Antibody Fv variants against an XkdX family protein

The target is an XkdX family protein from Eubacteriales: MKILISNKYYKTKEEAIEKLDVFFAMGKLTIDEYMELTMLAETVYTPPVVEPLPEEVPVEGTLAV

The starting Fv, with heavy (H:) and light (L:) chains each numbered sequentially: VH: QVQLVQSGAEVKKPGSSVKVSCKASGYTSTRDFFSWVRQAPGQGLEYLGYIPSHNGLTNYNEKFKGRVTITADKSTSTAYMELSSLRSEDTAVYYCARTFADLATGELISVWGQGTMVTVSS VL: DVVMTQSPLSLPVTLGQPASISCRSSQSLLRSNGNNYLNWFQQRPGQSPRRLIYKASIRDSGVPDRFSGSGSGTDFTLKISRVEAEDVGVYYCMQSVQGPLTFGQGTKLEIK

A model of the two together, with the target as the first chain:
């Protein structure tokens, strides 16, 4: 599961979480493994937050990524 | 900063039910587990079950499976444990515990409530 | 159920001296990912339990470095390098590999 999530094998975070839920319900994952893998899915499928430049910055409109 | 506050002590008669609440305050997490553990006077810790707050897929200790119900209300960040068909042996302090991920640090955080004394007596 | 057995059940210690608590599990707590899912808890008199160690050896935030955990598979140890008065209480190991989650019987640490 860790490798599949890290490589974004599943199309969406929700699909990855559904697979984790099934494996957990089947007893294939411990609580700690399930939490670590759901945290990984949150990180991999949620892009870093990019803060906009402050208003006093020149207005070319470029946002850092 | 995260705190768990449990409902107050209860005195119950045999055969009745008790429902203990556990409210999380402080930071909100999208992935946490609420677990319930009890401790009879002068005894060790005994696991009752857990509920993941996101999907509600509960897990119970088979010893209590027919008598324990664990639920959560995501909108109020509150978990509940109900124990039915109470016996004197159920006299204990009932603890809730919350485990969640701090995404900023990558740490798994563990927090415990203050405990709720439930006394079952005739 | 995974049976967790602690030794000793009572541990009188002189202030400033080391203490060691053993925990054995009836089944391996080592998973294929290389982690041992063994936890250590402290319960001071009149207080709720507090997790000290998870994954056998990782200290929780705010836990003094005089606490250390070690071991693998079925044998685990909690060590306190120099016991302080605030360390009085009951220590529990707990496995988180298999439901139901199970605790050891507890080890009561006292200052003699």
């Amino acid at each position: 599961m860790k490798i599949l999530i890290s490589n974004k094998y599943y199309k969406t975070k929700e699909e990855a979480i559904e697979k984790l839920d099934v494996f957990f319900a089947m007893g294939k994952l411990t609580i700690d493994e399930y939490m670590e893998l759901t945290m990984l899915a949150e990180t991999v499928y949620t892009p870093p937050v990019v803060e906009p430049l402050p208003e006093e910055v020149p207005v070319e409109g470029t946002l850092a990524v | 900063q995260v705190q768990l506050v449990q409902s107050g002590a209860e005195v119950k008669k045999p055969g009745s039910s008790v429902k203990v609440s556990c409210k999380a305050s402080g930071y909100t997490s999208t992935r946490d587990f609420f677990s319930w553990v009890r401790q009879a006077p002068g005894q060790g810790l005994e696991y009752l079950g857990y509920i993941p707050s996101h999907n509600g897929l509960t897990n119970y200790n088979e010893k209590f499976k027919g008598r324990v119900t664990i639920t959560a209300d995501k909108s109020t960040s509150t978990a509940y444990m109900e124990l039915s068909s109470l016996r004197s042996e159920d006299t204990a302090v009932y603890y809730c515990a919350r485990t969640f991920a701090d995404l900023a640090t990558g740490e798994l955080i563990s927090v415990w409530g203050q405990g709720t004394m439930v006394t079952v007596s005739s | 159920d995974v049976v967790m057995t602690q030794s000793p059940l009572s541990l009188p210690v002189t202030l400033g001296q080391p203490a060691s608590i053993s925990c054995r599990s009836s089944q391996s707590l080592l998973r294929s990912n290389g982690n041992n899912y063994l936890n250590w808890f402290q319960q001071r008199p009149g207080q709720s339990p507090r997790r000290l160690i998870y994954k056998a050896s990782i200290r929780d935030s705010g836990v003094p470095d005089r606490f250390s955990g070690s071991g693998s598979g079925t044998d685990f140890t909690l060590k306190i390098s120099r016991v302080e008065a605030e360390d009085v209480g009951v220590y529990y190991c707990m496995q988180s590999v298999q439901g139901p989650l199970t605790f050891g019987q507890g080890t009561k640490l006292e200052i003699k």

All structures and outcomes here are computed predictions, and none has been tested at the bench.

The H:F33V plus H:Y50V mutant of the binder is predicted to keep about the same affinity as the start. Aromatic rings in CDR-H1 and CDR-H2 shrink to valines, but neither version docks convincingly, so there are no contacts to compare. The starting sequence stays.

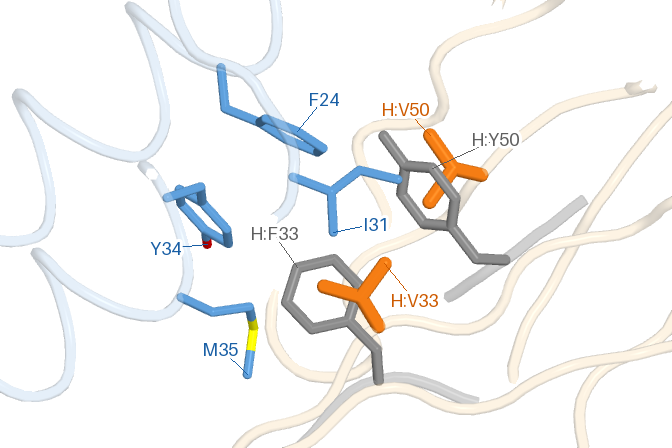
H:F33V and H:Y50V near target F24, I31, Y34 and M35, with old side chains gray, new ones orange and target residues blue. The close-ups each come from a single predicted structure, whose polar contacts are dashed; the text follows the consensus of the predictions, so the two can differ.

The computed verdict on H:T30K with L:Y37H is essentially unchanged binding. A lysine in CDR-H1 and a smaller, more polar ring in CDR-L1 still leave the Fv without a reliable position on the target. Neither is kept.

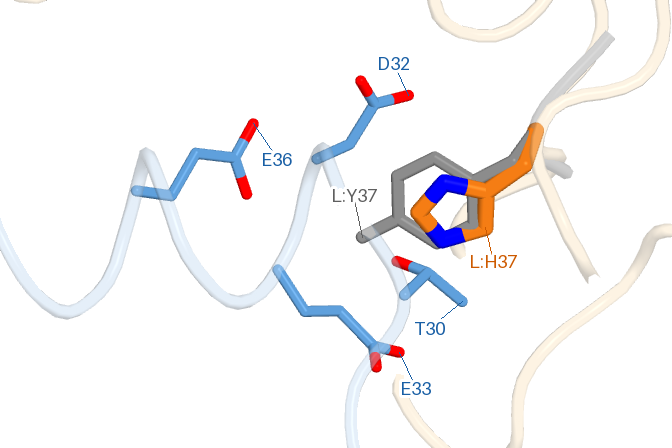
L:Y37H with target T30, D32, E33 and E36.

My guess from the prediction is that H:R31Y strengthens binding. A credible complex now appears, with the new CDR-H1 tyrosine resting against I17, T38 and E42 on the target's helices. A fairly rigid ring probably covers the nonpolar parts of these side chains better than a flexible, charged arginine. This mutant becomes the best design so far.

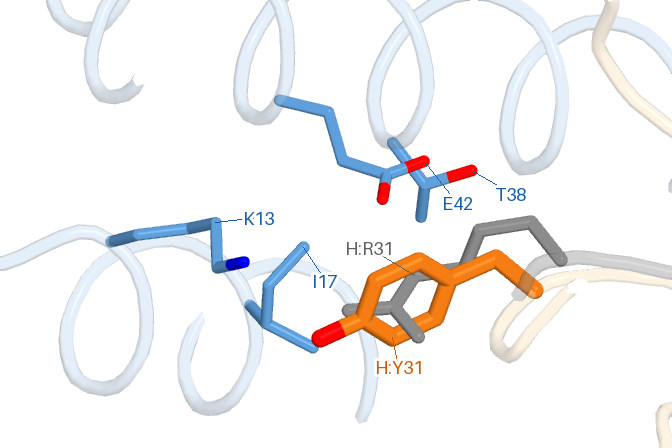
H:R31Y with target K13, I17, T38 and E42.

According to the prediction, H:A101G with L:R31S makes the binder worse at holding the target. Removing the alanine's methyl group in CDR-H3 leaves only a glancing contact with target M39. In CDR-L1, the arginine lies against target T30 and E33 and forms a salt bridge with E33, whereas serine offers just a hydrogen bond to it. The pose also shifts, so the cause is hard to assign. Both are dropped.

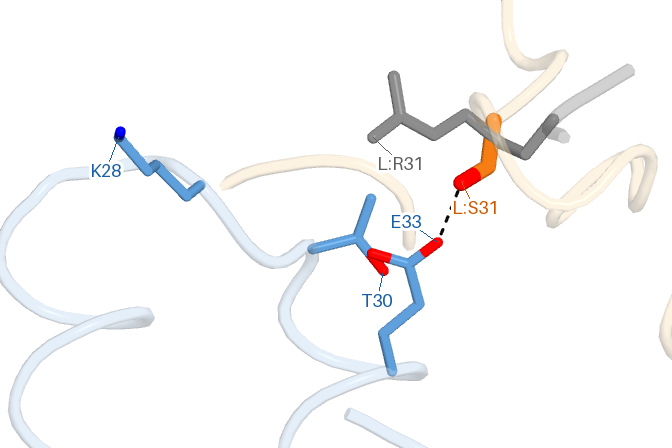
L:R31S with target K28, T30 and E33.

The H:D32W plus L:Y37R mutant loses predicted affinity, and its placement becomes uncertain. Beforehand, H:D32 only grazes target M35, while L:Y37 lies across target D32, E33 and E36 and hydrogen bonds to E36. Arginine might seem a natural partner for those acids, but losing the ring, adding a bulky tryptophan, or both may outweigh any attraction. The pair is discarded.

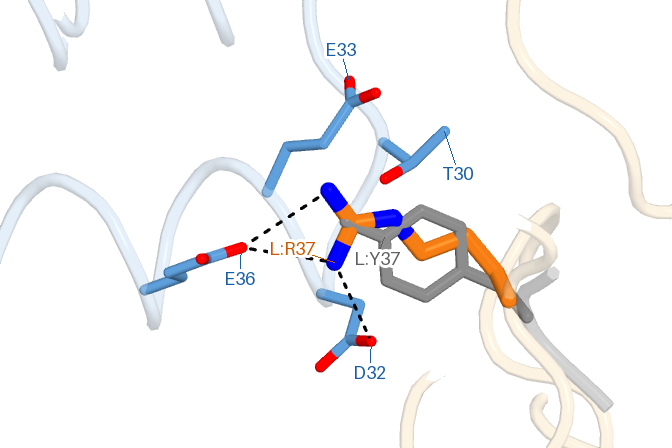
L:Y37R with target T30, D32, E33 and E36.

The computed verdict on H:S29Y, H:T99D and L:S96K together is greatly improved binding. H:S29 has no lasting contact, but tyrosine reaches far enough to lie on target M39 and hydrogen bond to its backbone and to target T38. In CDR-H3, H:D99 sits against target M35, which the threonine only brushes. In CDR-L3, lysine turns a hydrogen bond with target D32 into a salt bridge and packs along target I31 and D32.

Elsewhere, H:F33 picks up target F24 and Y34, and H:L108 picks up target D32, while H:P52 eases off target F24 and H:N55 loses its hydrogen bonds to target D21 and Y34. Longer reach and complementary charge plausibly both help, though this mutant cannot divide the credit. All three substitutions join H:R31Y in the best design so far.

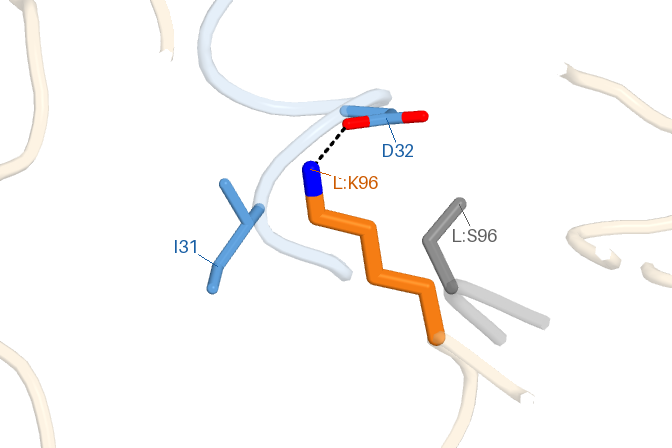
L:S96K with target I31 and D32.

I expect from the prediction that L:Y37F leaves binding about unchanged. Without the hydroxyl, the hydrogen bond to target E36 disappears, but the ring stays on target D32 and E33 and also meets T30. That bond seems to be worth little, perhaps because water can satisfy the glutamate just as well. The tyrosine stays.

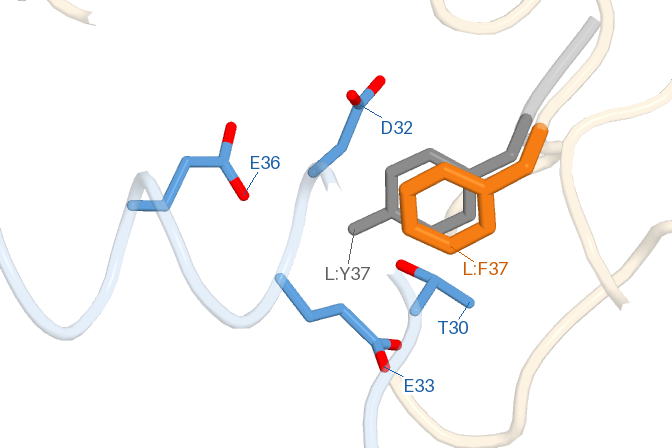
L:Y37F with target T30, D32, E33 and E36.

As modelled, L:K96S with L:V97H loosens the binder's hold. Serine gives up the salt bridge to target D32 and the packing on target I31, while L:97 only skims target T30 as either valine or histidine. L:Y37 gains contact with that threonine. The lost lysine is the likelier cause, and neither substitution goes forward.

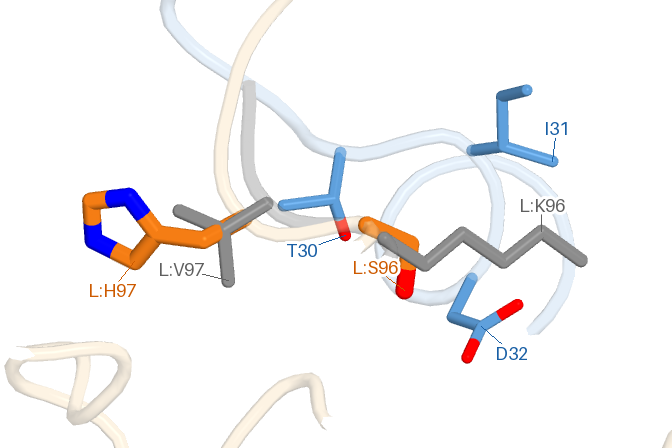
L:K96S and L:V97H with target T30, I31 and D32.

The mutant combining H:Y50V, H:D99G and L:N33R loses a great deal of predicted affinity. In the best design so far, H:Y50 covers target F24 and I31, H:D99 meets target M35, and L:N33 hydrogen bonds to target E33. The mutant has no dependable pose. Trimming side chains over this hydrophobic patch could leave it poorly covered, but the longer arginine may also fit badly. None is kept.

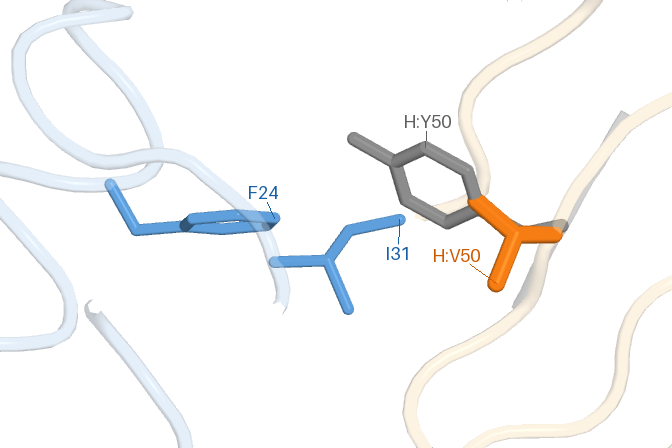
H:Y50V laid onto the earlier design's pose, with target F24 and I31.

For H:Y50G, H:P52Y and L:Y37H together, the predicted verdict is roughly unchanged binding. Glycine abandons target F24 and I31, but H:Y52, replacing a proline that hardly reaches the target, covers both along with Y34 and M35, and hydrogen bonds to the I31 backbone. H:N55 regains its bonds to target D21 and Y34, while H:F33 loses target F24, Y34 and M35. L:H37 keeps target E33 and trades D32 and E36 for packing and a hydrogen bond at T30. It looks as though one CDR-H2 ring can stand in for another, with gains and losses cancelling. The best design so far stands.

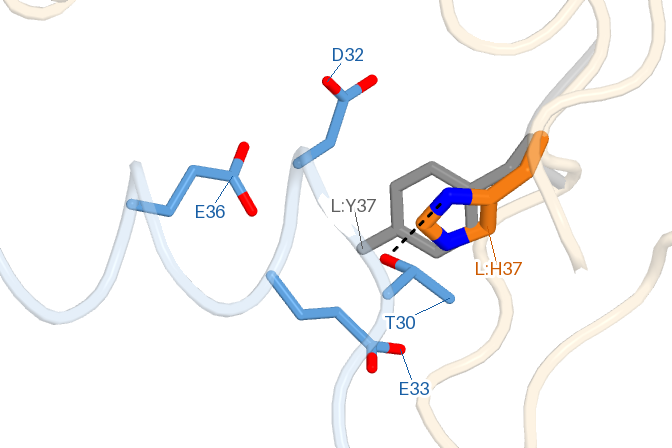
L:Y37H with target T30, D32, E33 and E36.

My reading of the prediction is that L:K96S alone weakens binding. Serine only brushes target T30 and D32, where lysine provides a salt bridge to D32 and packing on I31. This isolates the lysine's contribution, which probably comes from having both a charged tip for the acid and a long hydrocarbon stem for the isoleucine. L:K96 stays.

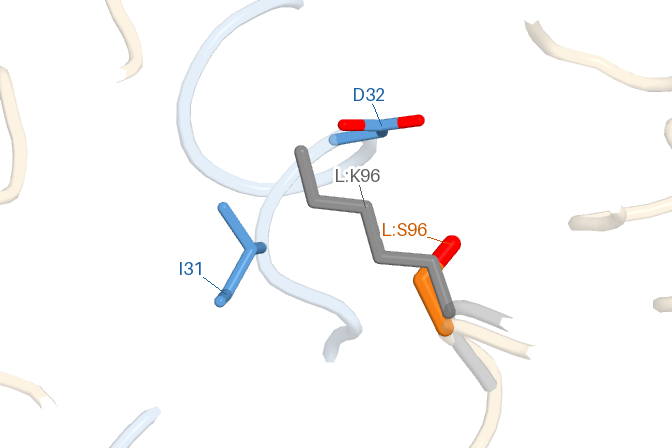
L:K96S with target I31 and D32.

According to the prediction, H:Y31L, H:F33M and L:R31Y together make the binder far worse at holding the target. H:L31 keeps target T38 and E42 and adds M39, but loses I17 and Y34. H:M33 no longer reaches target F24. L:Y31 still bonds to the target K28 backbone and lies on L29 and T30, but has no salt bridge to E33. Nearby, H:Y29 loses its hydrogen bonds and H:H54 moves from target I17 to Y34. I suspect the missing CDR-H1 rings, although nothing here isolates them. All three are dropped.

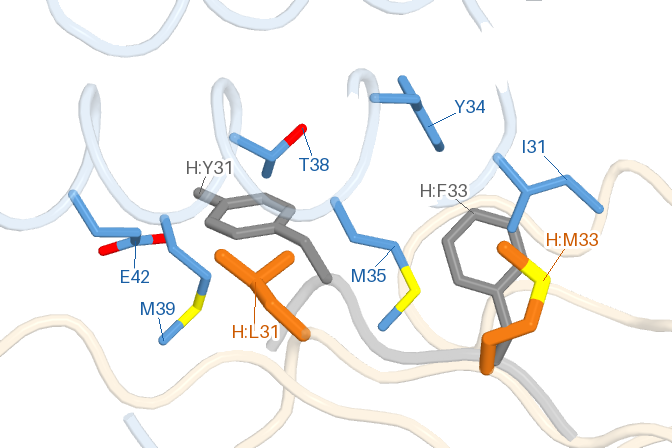
H:Y31L and H:F33M, with the old binder laid onto the new pose, beside target I31, Y34, M35, T38, M39 and E42.

The H:L103I, H:L108K and L:R31H mutant suffers a large loss of predicted affinity and can no longer be placed reliably. In the best design so far, H:L103 rests on target M39 and E42, H:L108 on target D32, M35 and E36, and L:R31 pairs with target E33. Both CDR-H3 leucines thus touch methionines, where altered branching or a partly buried charge could be costly, even with acids nearby. None is carried forward.

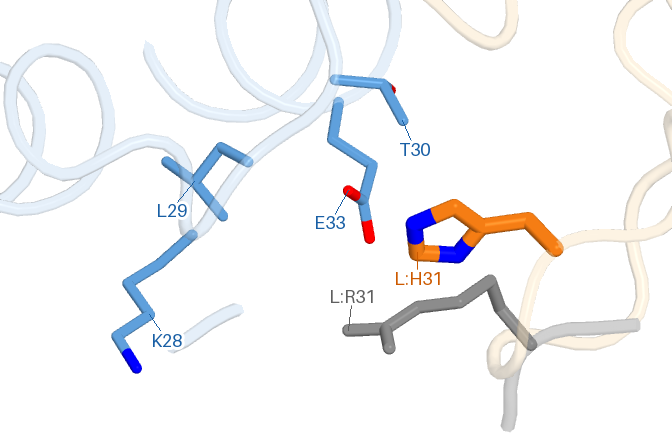
L:R31H with target K28, L29, T30 and E33.

The computed verdict on H:P52L with H:A101G is improved binding. Leucine settles against target F24 and Y34, where proline only grazes F24, and H:L57 now meets target F24 and A25. Glycine gives up the alanine's packing on target M39 and just skims M35 and M39. Fuller coverage of the target's aromatic rings is the likelier benefit, though extra flexibility in CDR-H3 may contribute. Both substitutions enter the best design so far.

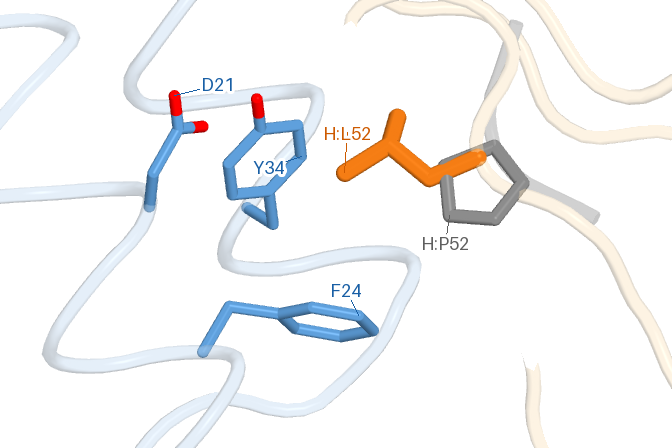
H:P52L with target D21, F24 and Y34.

My guess, going by the prediction, is that L:R31H leaves binding about where it is. Histidine stays on target T30 but loses the salt bridge to E33 and the hydrogen bond to the K28 backbone. Meanwhile, L:N33 takes over from L:Y37 in packing against target E33. This salt bridge therefore appears dispensable here, a reason not to blame it alone for the earlier losses involving L:R31. The arginine is retained.

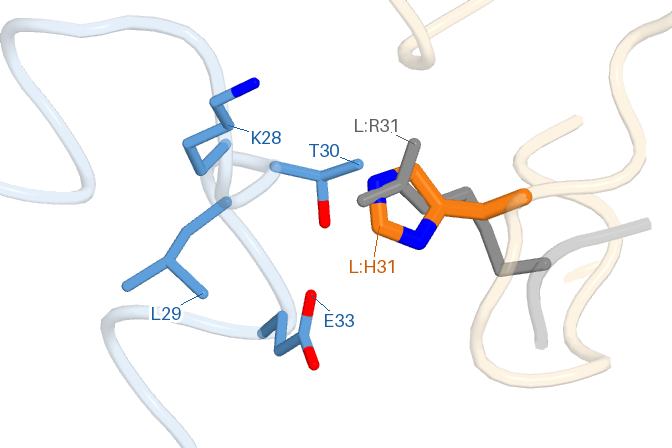
L:R31H with target K28, L29, T30 and E33.

As modelled, H:Y29F, H:L103R and L:R31S together leave the binder with a poorer grip. H:F29 cannot make the tyrosine's hydrogen bonds and loses lasting contact altogether, suggesting that the hydroxyl anchors the ring. H:R103 keeps target E42 but leaves M39 for T46, bonding to its backbone. L:S31 retains only a hydrogen bond to target E33, and H:Y31 slips off target Y34. Uncovering target M39 is a plausible cause, and the mutant is set aside.

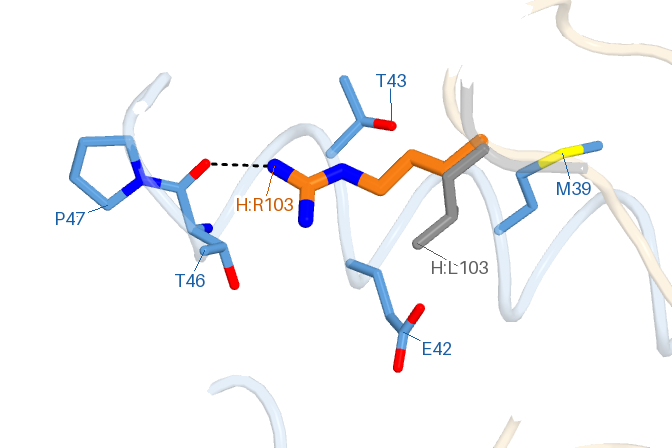
H:L103R with target M39, E42, T43, T46 and P47.

The H:Y50F plus L:Y37F mutant roughly keeps its predicted affinity. H:F50 covers target F24 and I31, and L:F37 covers target T30, D32 and E33, just as the tyrosines do. Neither hydroxyl seems necessary, but removing them brings no clear gain, so the tyrosines remain.

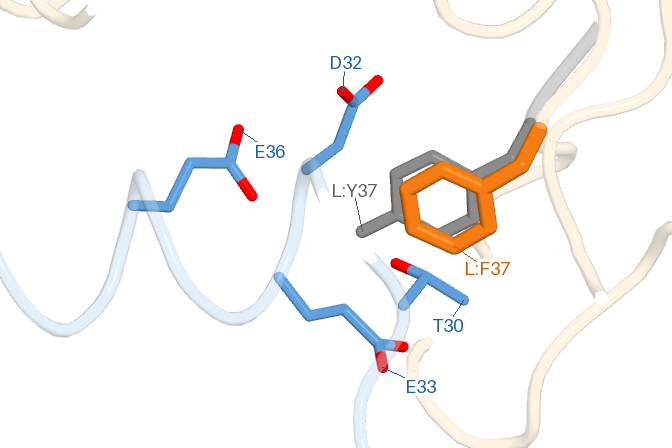
L:Y37F with target T30, D32, E33 and E36.

The best design overall carries H:S29Y, H:R31Y, H:P52L, H:T99D, H:A101G and L:S96K. It has a confidently modelled interface and is predicted to bind far better than the start.

Its sequence is: VH: QVQLVQSGAEVKKPGSSVKVSCKASGYTYTYDFFSWVRQAPGQGLEYLGYILSHNGLTNYNEKFKGRVTITADKSTSTAYMELSSLRSEDTAVYYCARDFGDLATGELISVWGQGTMVTVSS VL: DVVMTQSPLSLPVTLGQPASISCRSSQSLLRSNGNNYLNWFQQRPGQSPRRLIYKASIRDSGVPDRFSGSGSGTDFTLKISRVEAEDVGVYYCMQKVQGPLTFGQGTKLEIK

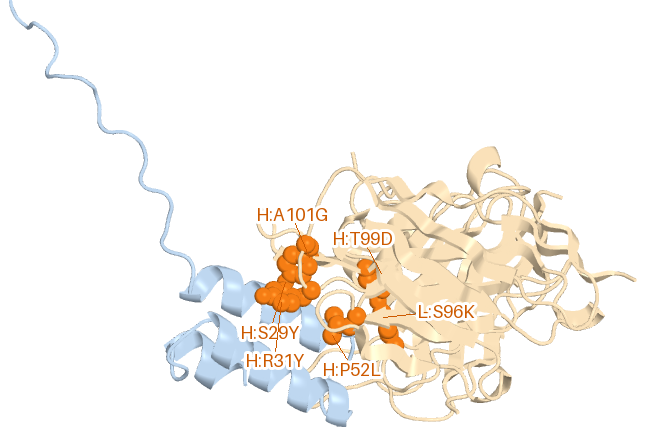
The final complex, with the target pale blue, the binder pale orange and side chains that differ from the start as orange spheres.

Against this target, the predictions favor aromatic and aliphatic heavy-chain residues over the helical surface formed by target F24, I31, Y34, M35 and M39. Tyrosine at H:31 has the most direct support, spanning target I17, Y34, T38 and E42 and hydrogen bonding to E42. Evidence from combined substitutions favors tyrosine with its hydroxyl at H:29, phenylalanine at H:33, and leucine at H:52 beside an aromatic H:50, with H:L57 helping to cover target F24. H:D99, H:L103 and H:L108 sit against the target's methionines.

On the light chain, the predictions favor lysine at L:96, paired with target D32. L:R31 and L:N33 bond to target E33 and L:K55 to target E36, but some polar contacts appear optional, since L:31 tolerates histidine and L:37 phenylalanine. The clearest thing to avoid is shortening L:K96 to serine. With less certainty about individual causes, the predictions also argue against removing the CDR-H1 rings, putting positive charges in place of the CDR-H3 leucines, or shrinking H:50 without another large side chain to cover target F24 and I31.